The starting design was a 71-residue minibinder that laid two helices against a mostly helical site on an aldehyde dehydrogenase family protein from Dankookia rubra. Nothing was measured at the bench: all structures and effects on binding came from computational prediction.

Target sequence: MTSTDTELLELCAAWRQAVDRFIPIADRLAGMLDRDWSAADRVLNKEVEGEVFGLERRIFDTEAATLAGLKAKAGVLDYMDTAMGVSPNSEYAASLVTDIVALGAAW

Starting binder sequence: MITKEEFREIIEEKAKEILRDLDDLAEIKKNADDSDDEAEKKYRRKSGNIFSKLFKLLDLMEDFEEELEEE

On the binder's first helix, Ile11, Leu19 and Leu22 covered a nonpolar stretch of the target including Ala93, Val97 and Ile100. The second helix set Phe51, Leu54, Phe55, Leu58 and Met61 along the target's Leu67, Leu70, Ala74, Leu77, Leu96 and Ile100. Residues from both helices surrounded the target's Trp107, and salt bridges joined binder Arg44 to target Asp81 and binder Glu62 to target Lys71. Each mutation was made in the binder, on the best design so far, called the baseline.

The first design changed Phe51 to Leu, and predicted affinity was higher. On this second-helix site, the ring had touched the target's Leu77, Asp78 and Pro88; leucine kept Leu77 and Pro88 and exchanged Asp78 for Asp81. The first helix also adjusted, gaining contact with target Val101 while losing it with Ser87. A smaller hydrophobic side chain may have let the helices settle more comfortably. This design became the baseline.

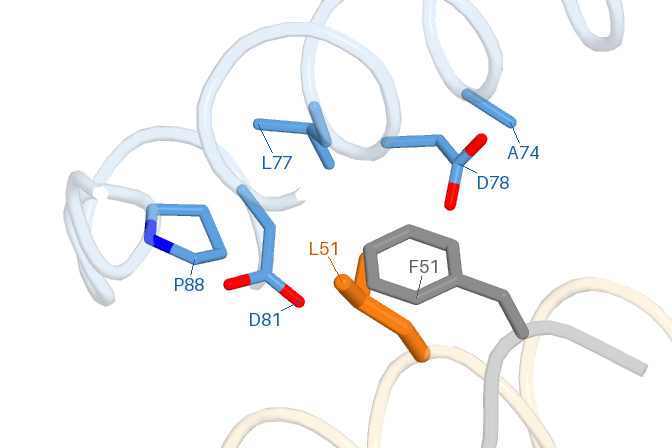
Phe51 to Leu near target Leu77, Asp78, Asp81 and Pro88, with the old side chain gray, the new one orange and target residues blue. The close-ups each come from a single predicted structure, whose polar contacts are dashed; some don't hold up in repeat predictions, and the text doesn't count them.

Leu22 to Lys with Met61 to Leu gave a far poorer predicted binder. Lysine stayed against the target's Ser90 and Ala94 but lost Ala93. At position 61, leucine kept target Ile100 and Trp107 but traded Leu70 and Leu103 for Leu67. Either a charge on a nonpolar patch or a branched replacement for the long methionine could have been responsible.

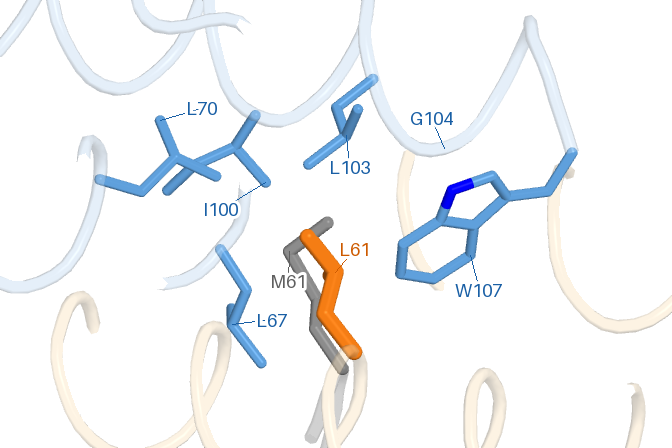
Met61 to Leu among target Leu67, Leu70, Ile100, Leu103 and Trp107.

Computed binding went down sharply with Leu58 to Glu and Leu68 to Val. Leu58 had rested on the target's Leu70 and Ile100, and Leu68 on its Trp107; the mutant could not be placed reliably. Burying a carboxylate was a plausible cause, though the shorter valine might have contributed.

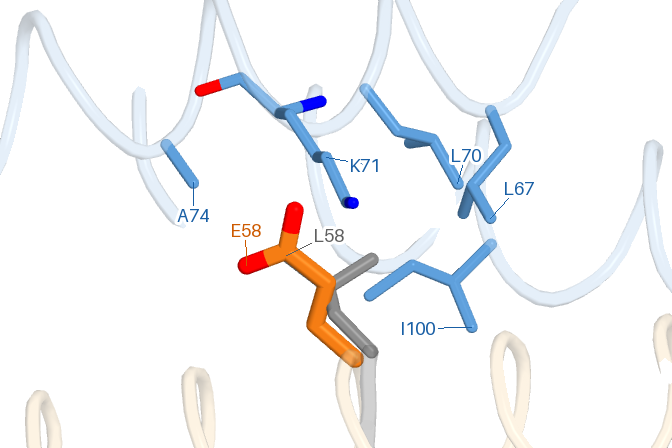
Leu58 to Glu near target Leu70, Lys71 and Ile100.

Met61 to Gln, on its own, made predicted affinity much lower, and no dependable complex emerged. Methionine had reached the target's Leu70, Ile100, Leu103 and Trp107. Glutamine is similar in length, but its amide needs hydrogen-bond partners that this greasy pocket probably could not supply.

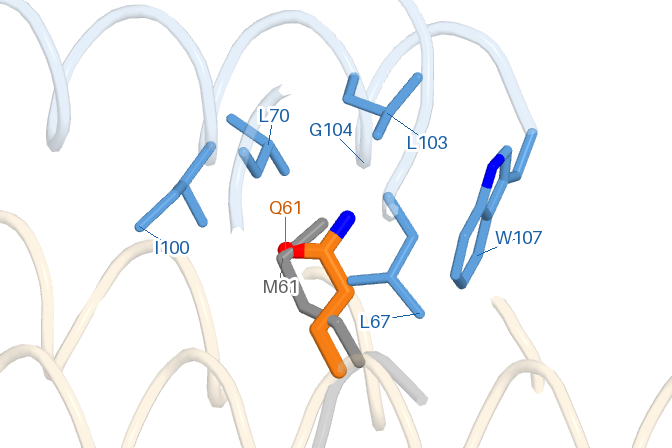
Met61 to Gln facing target Leu70, Ile100, Leu103 and Trp107.

With Arg8 to Asp and Ile11 to Val, both on the first helix, computed binding went up. Arginine had leaned on the target's Ala105, whereas aspartate only grazed Gly104 and Ala105. Valine kept the contact with target Val101. Binder Lys4 moved its hydrogen bonding from the backbone of target Trp107 to that of Gly104 and Ala105, and binder Phe7 gained Gly104. Smaller side chains may have allowed a closer approach, but their shares were not separated. Both joined Leu51 in the baseline.

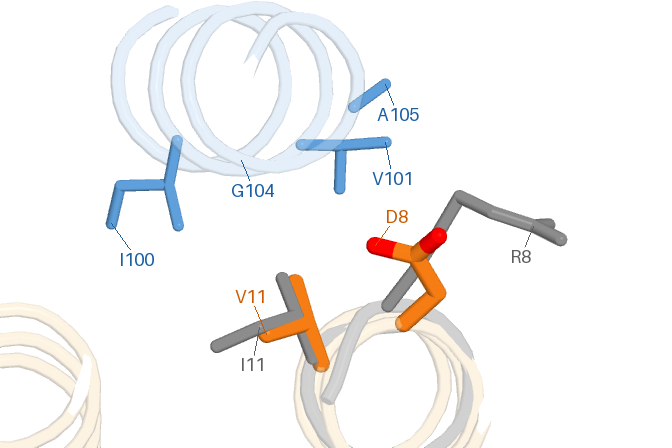
Arg8 to Asp and Ile11 to Val beside target Val101, Gly104 and Ala105.

The design with Val11 to Gly and Leu58 to Met was a much poorer predicted binder, without a trustworthy placement. Glycine removed the side chain that had met target Val101 and tends to loosen helices. Methionine changed the shape presented to target Leu70 and Ile100. Either could have undermined the fit.

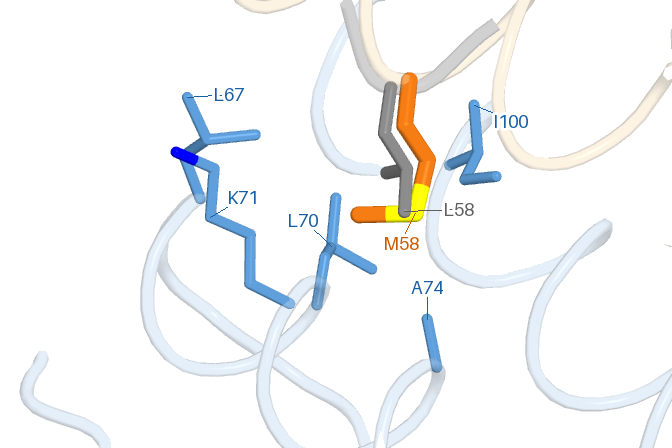
Leu58 to Met near target Leu70 and Ile100.

Predicted affinity was lower after Ala26 to Gly and Glu65 to Phe. Position 26 had no lasting target contact either way. Near the end of the second helix, phenylalanine kept glutamate's contact with target Trp107 and added Leu103, but the binder's Phe7 and Met61 lost Trp107. The new ring may have crowded them out.

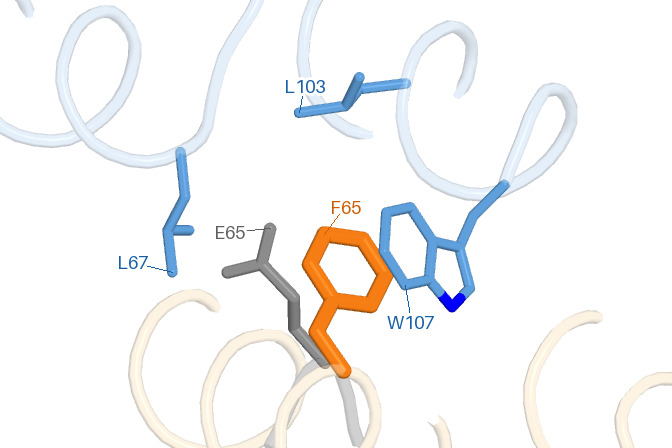
Glu65 to Phe beside target Leu67, Leu103 and Trp107.

Ala15 to Gly together with Phe64 to Tyr left computed binding about the same. Alanine had skimmed the target's Val97 and Val101, and glycine skimmed only Val97. Tyrosine lay more fully against target Trp107 than phenylalanine had. These contacts were perhaps marginal, or their effects cancelled, and the baseline stayed.

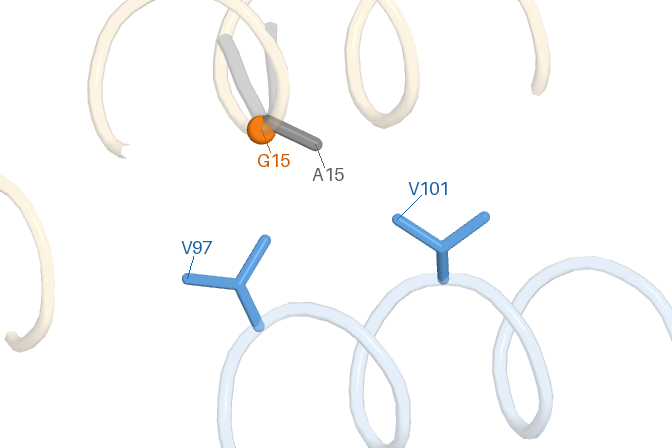
Ala15 to Gly opposite target Val97 and Val101.

Glu65 to Phe alone made a poorer predicted binder. The ring touched the target's Leu67 as well as Trp107, and the binder's Phe7 and Met61 again lost Trp107. This mutation was therefore enough to lower computed binding without Gly26, apparently because the new packing came at the expense of the old.

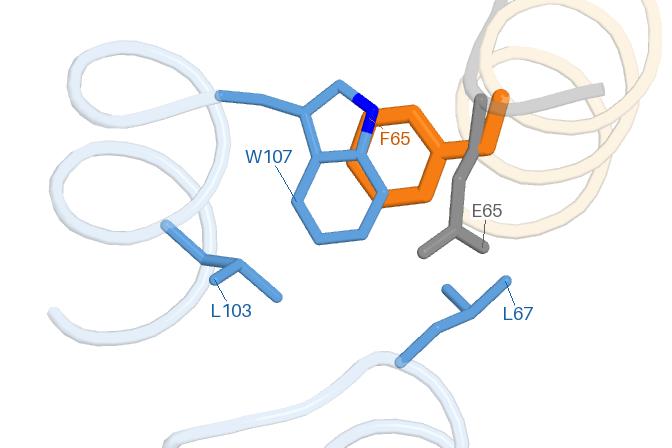
Glu65 to Phe near target Leu67 and Trp107.

Changing Glu12 to Asp left predicted affinity essentially unchanged. Neither side chain at this first-helix position held a steady contact with the target, and the charge was conserved.

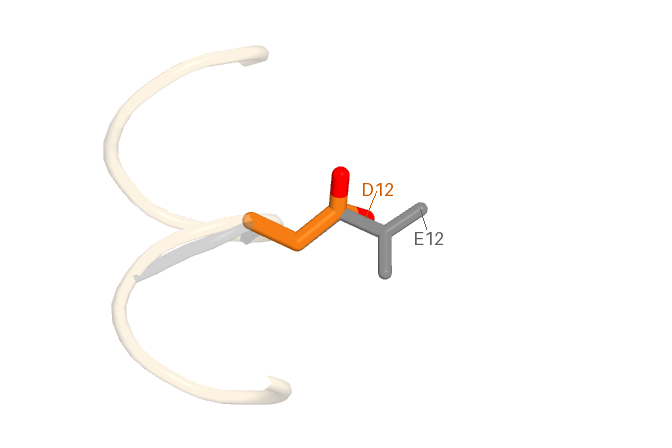
Glu12 to Asp, with no target residue close enough to be drawn.

Asp23 to Ala made little difference to computed binding. The aspartate had hydrogen-bonded to target Ser90 in the starting design, but it had no persistent partner in the baseline, and alanine found none.

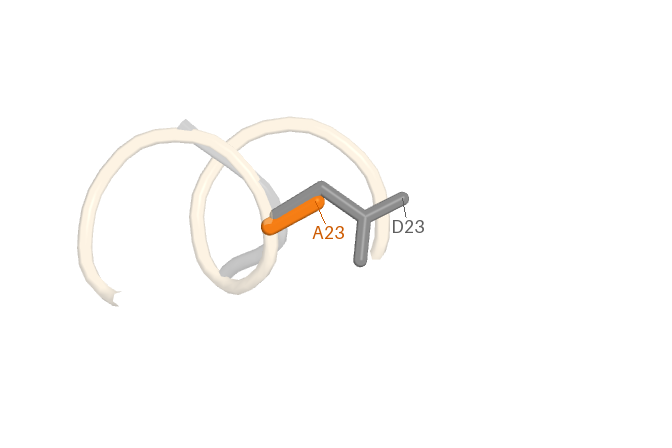
Asp23 to Ala, with no target residue near enough to show.

Phe64 to Asn yielded a comparable predicted binder. Both residues only brushed the target's Trp107, which binder Glu69 now also touched. Since a small polar residue served about as well as a ring, position 64 seemed peripheral.

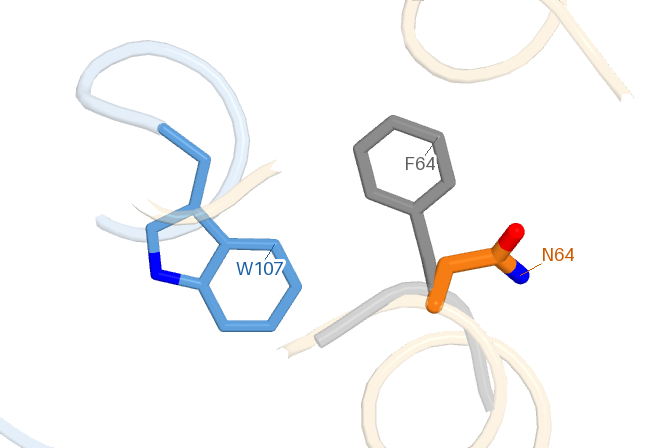
Phe64 to Asn beside target Trp107.

When Leu22 to Ile was combined with Met61 to Gln, predicted affinity was far lower and the binder had no reliable placement. Leu22 had covered the target's Ser90, Ala93 and Ala94. Glutamine in the nonpolar pocket had already produced such a drop alone, so little could be learned about isoleucine.

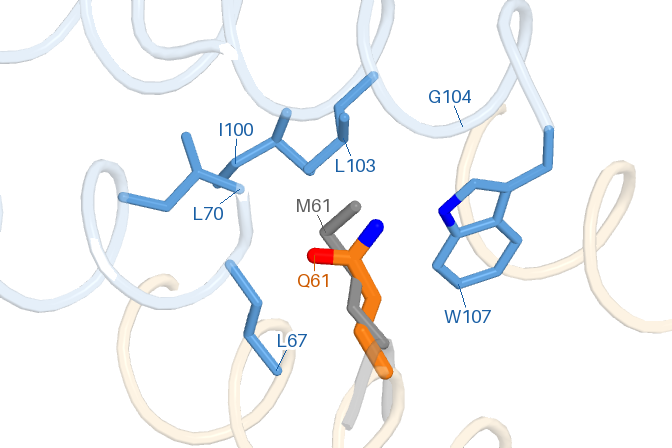
Met61 to Gln among target Leu70, Ile100, Leu103 and Trp107.

Phe55 to Leu with Met61 to Gln also sent computed binding steeply down, leaving the arrangement of the complex uncertain. Phe55 had lain on the target's Ala74 and Asp78. Whether leucine could replace it, as at position 51, was masked by the glutamine.

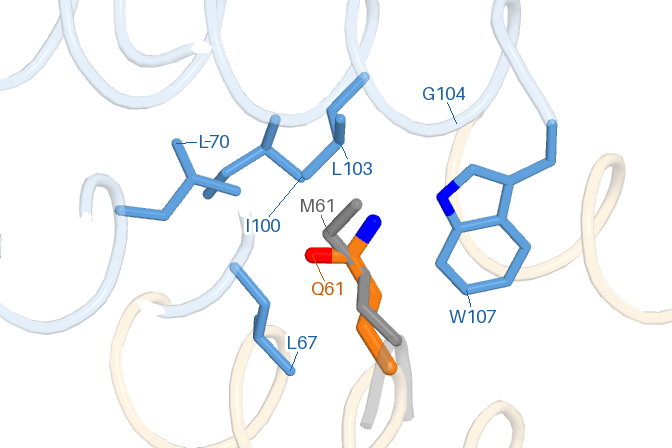
Met61 to Gln near target Leu67, Leu70, Ile100 and Trp107.

Val11 to Ile plus Glu65 to Phe gave lower predicted affinity. The restored isoleucine met target Val101 just as valine had. Phenylalanine lay on target Leu103 and Trp107, and the binder's Phe7 and Met61 once more lost the tryptophan, so the ring could account for the result.

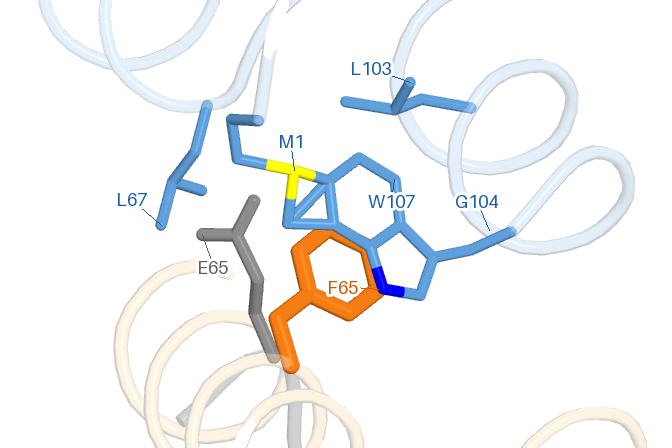
Glu65 to Phe with target Leu67, Leu103, Gly104 and Trp107.

Computed binding went down for Ala15 to Pro and Arg44 to Met. Proline pressed more fully on the target's Val97 and Val101, but it lacks the backbone NH that a helix needs. Methionine gave up arginine's salt bridge to target Asp81 and hydrogen bond to the Gly85 backbone, only grazing Asp81. Binder Lys4 also shifted its hydrogen bonding back to the target's Trp107 backbone. Helix distortion and lost polar contacts were both possible causes.

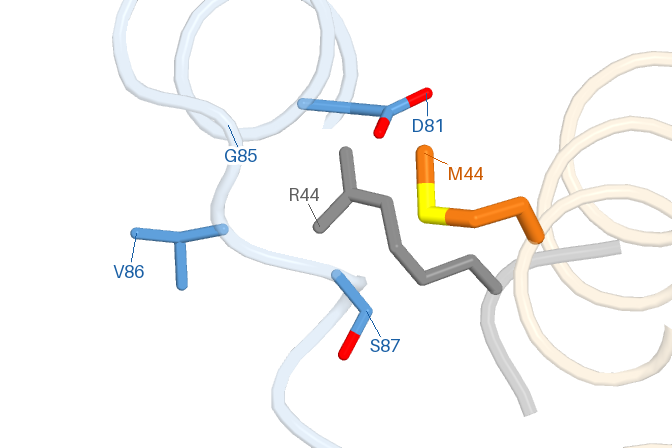
Arg44 to Met beside target Asp81, Gly85, Val86 and Ser87.

After Arg44 to Lys, predicted affinity was about level with the baseline. Lysine kept the charge but made neither the salt bridge to target Asp81 nor the hydrogen bond to Gly85, which it merely brushed. Those bonds thus seemed dispensable, pointing to the proline or the loss of charge in the preceding design.

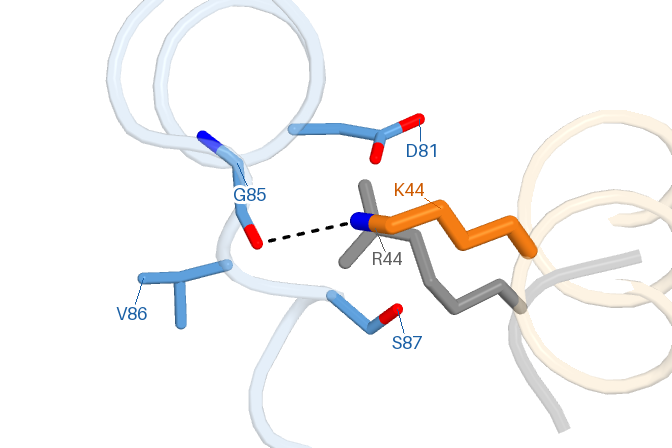
Arg44 to Lys near target Asp81 and Gly85.

Met61 to Gln, made alone on the updated baseline, again gave a far poorer predicted binder with no credible placement. The mutations at positions 8 and 11 evidently did not compensate for a polar group facing the target's Leu70, Ile100, Leu103 and Trp107.

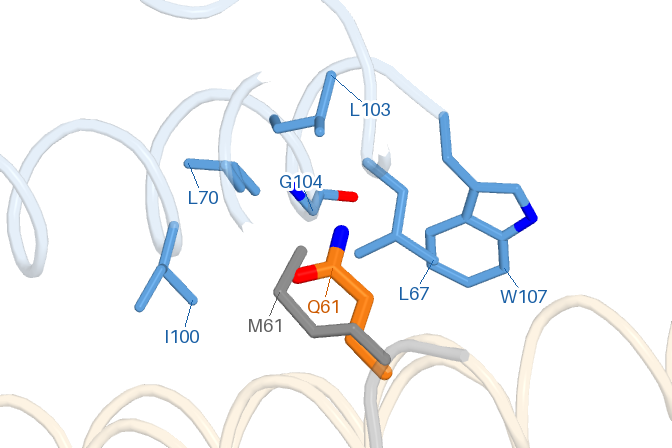
Met61 to Gln beside target Leu70, Ile100, Leu103 and Trp107.

With Asp8 to Asn and Glu65 to Met, predicted affinity was lower. Asparagine, like aspartate, scarcely reached the target's Gly104 and Ala105, while methionine added target Leu67 to the Trp107 contact. Binder Lys4 moved its hydrogen bonding from Gly104 and Ala105 to the Trp107 backbone, and binder Phe7 lost Gly104. The contacts gained with Asp8 and Val11 were thus undone, though either mutation could have caused it.

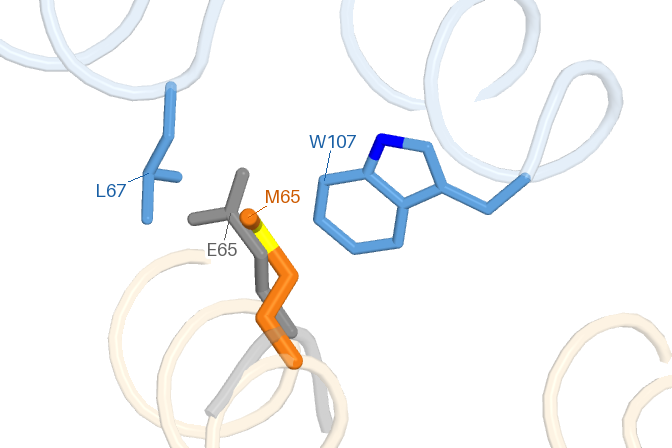
Glu65 to Met near target Leu67 and Trp107.

The best design overall carried Phe51 to Leu, Arg8 to Asp and Ile11 to Val. It was a better predicted binder than the start, with a confidently modelled interface.

Its sequence: MITKEEFDEIVEEKAKEILRDLDDLAEIKKNADDSDDEAEKKYRRKSGNILSKLFKLLDLMEDFEEELEEE

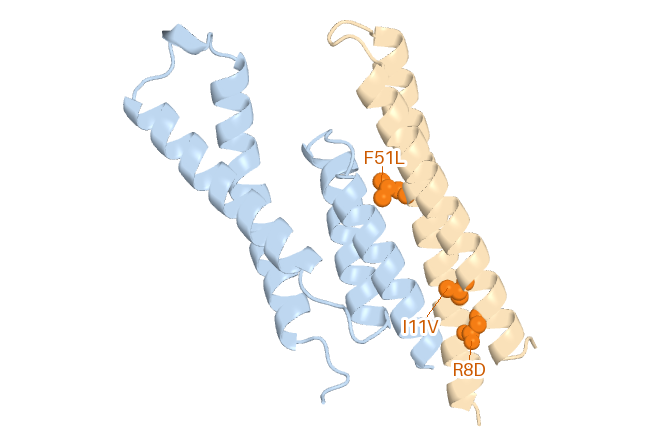
The whole final complex, with the target pale blue, the binder pale orange and side chains that differ from the start as orange spheres.

For this target, the predictions favored a well-fitted hydrophobic face. The clearest requirement was binder Met61, long and nonpolar, among the target's Leu70, Ile100, Leu103 and Trp107. Leucine was preferred to phenylalanine at binder position 51, against target Leu77 and Pro88. Binder Leu58 and Leu22 also appeared worth keeping, although they were only changed alongside other mutations. On the first helix, the favored pair was Asp8 and Val11, with Lys4 hydrogen-bonding to the backbone of target Gly104 and Ala105.

Binder positions 12, 23 and 64 tolerated the substitutions tried, and position 44 accepted either positive residue. The predictions argued against a polar residue at 61 and, less directly, against a charge at 22 or 58, glycine at 11 and proline at 15. They also favored keeping Glu65 over a larger hydrophobic residue, whose extra packing consistently came with lost contacts around the target's Gly104 or Trp107.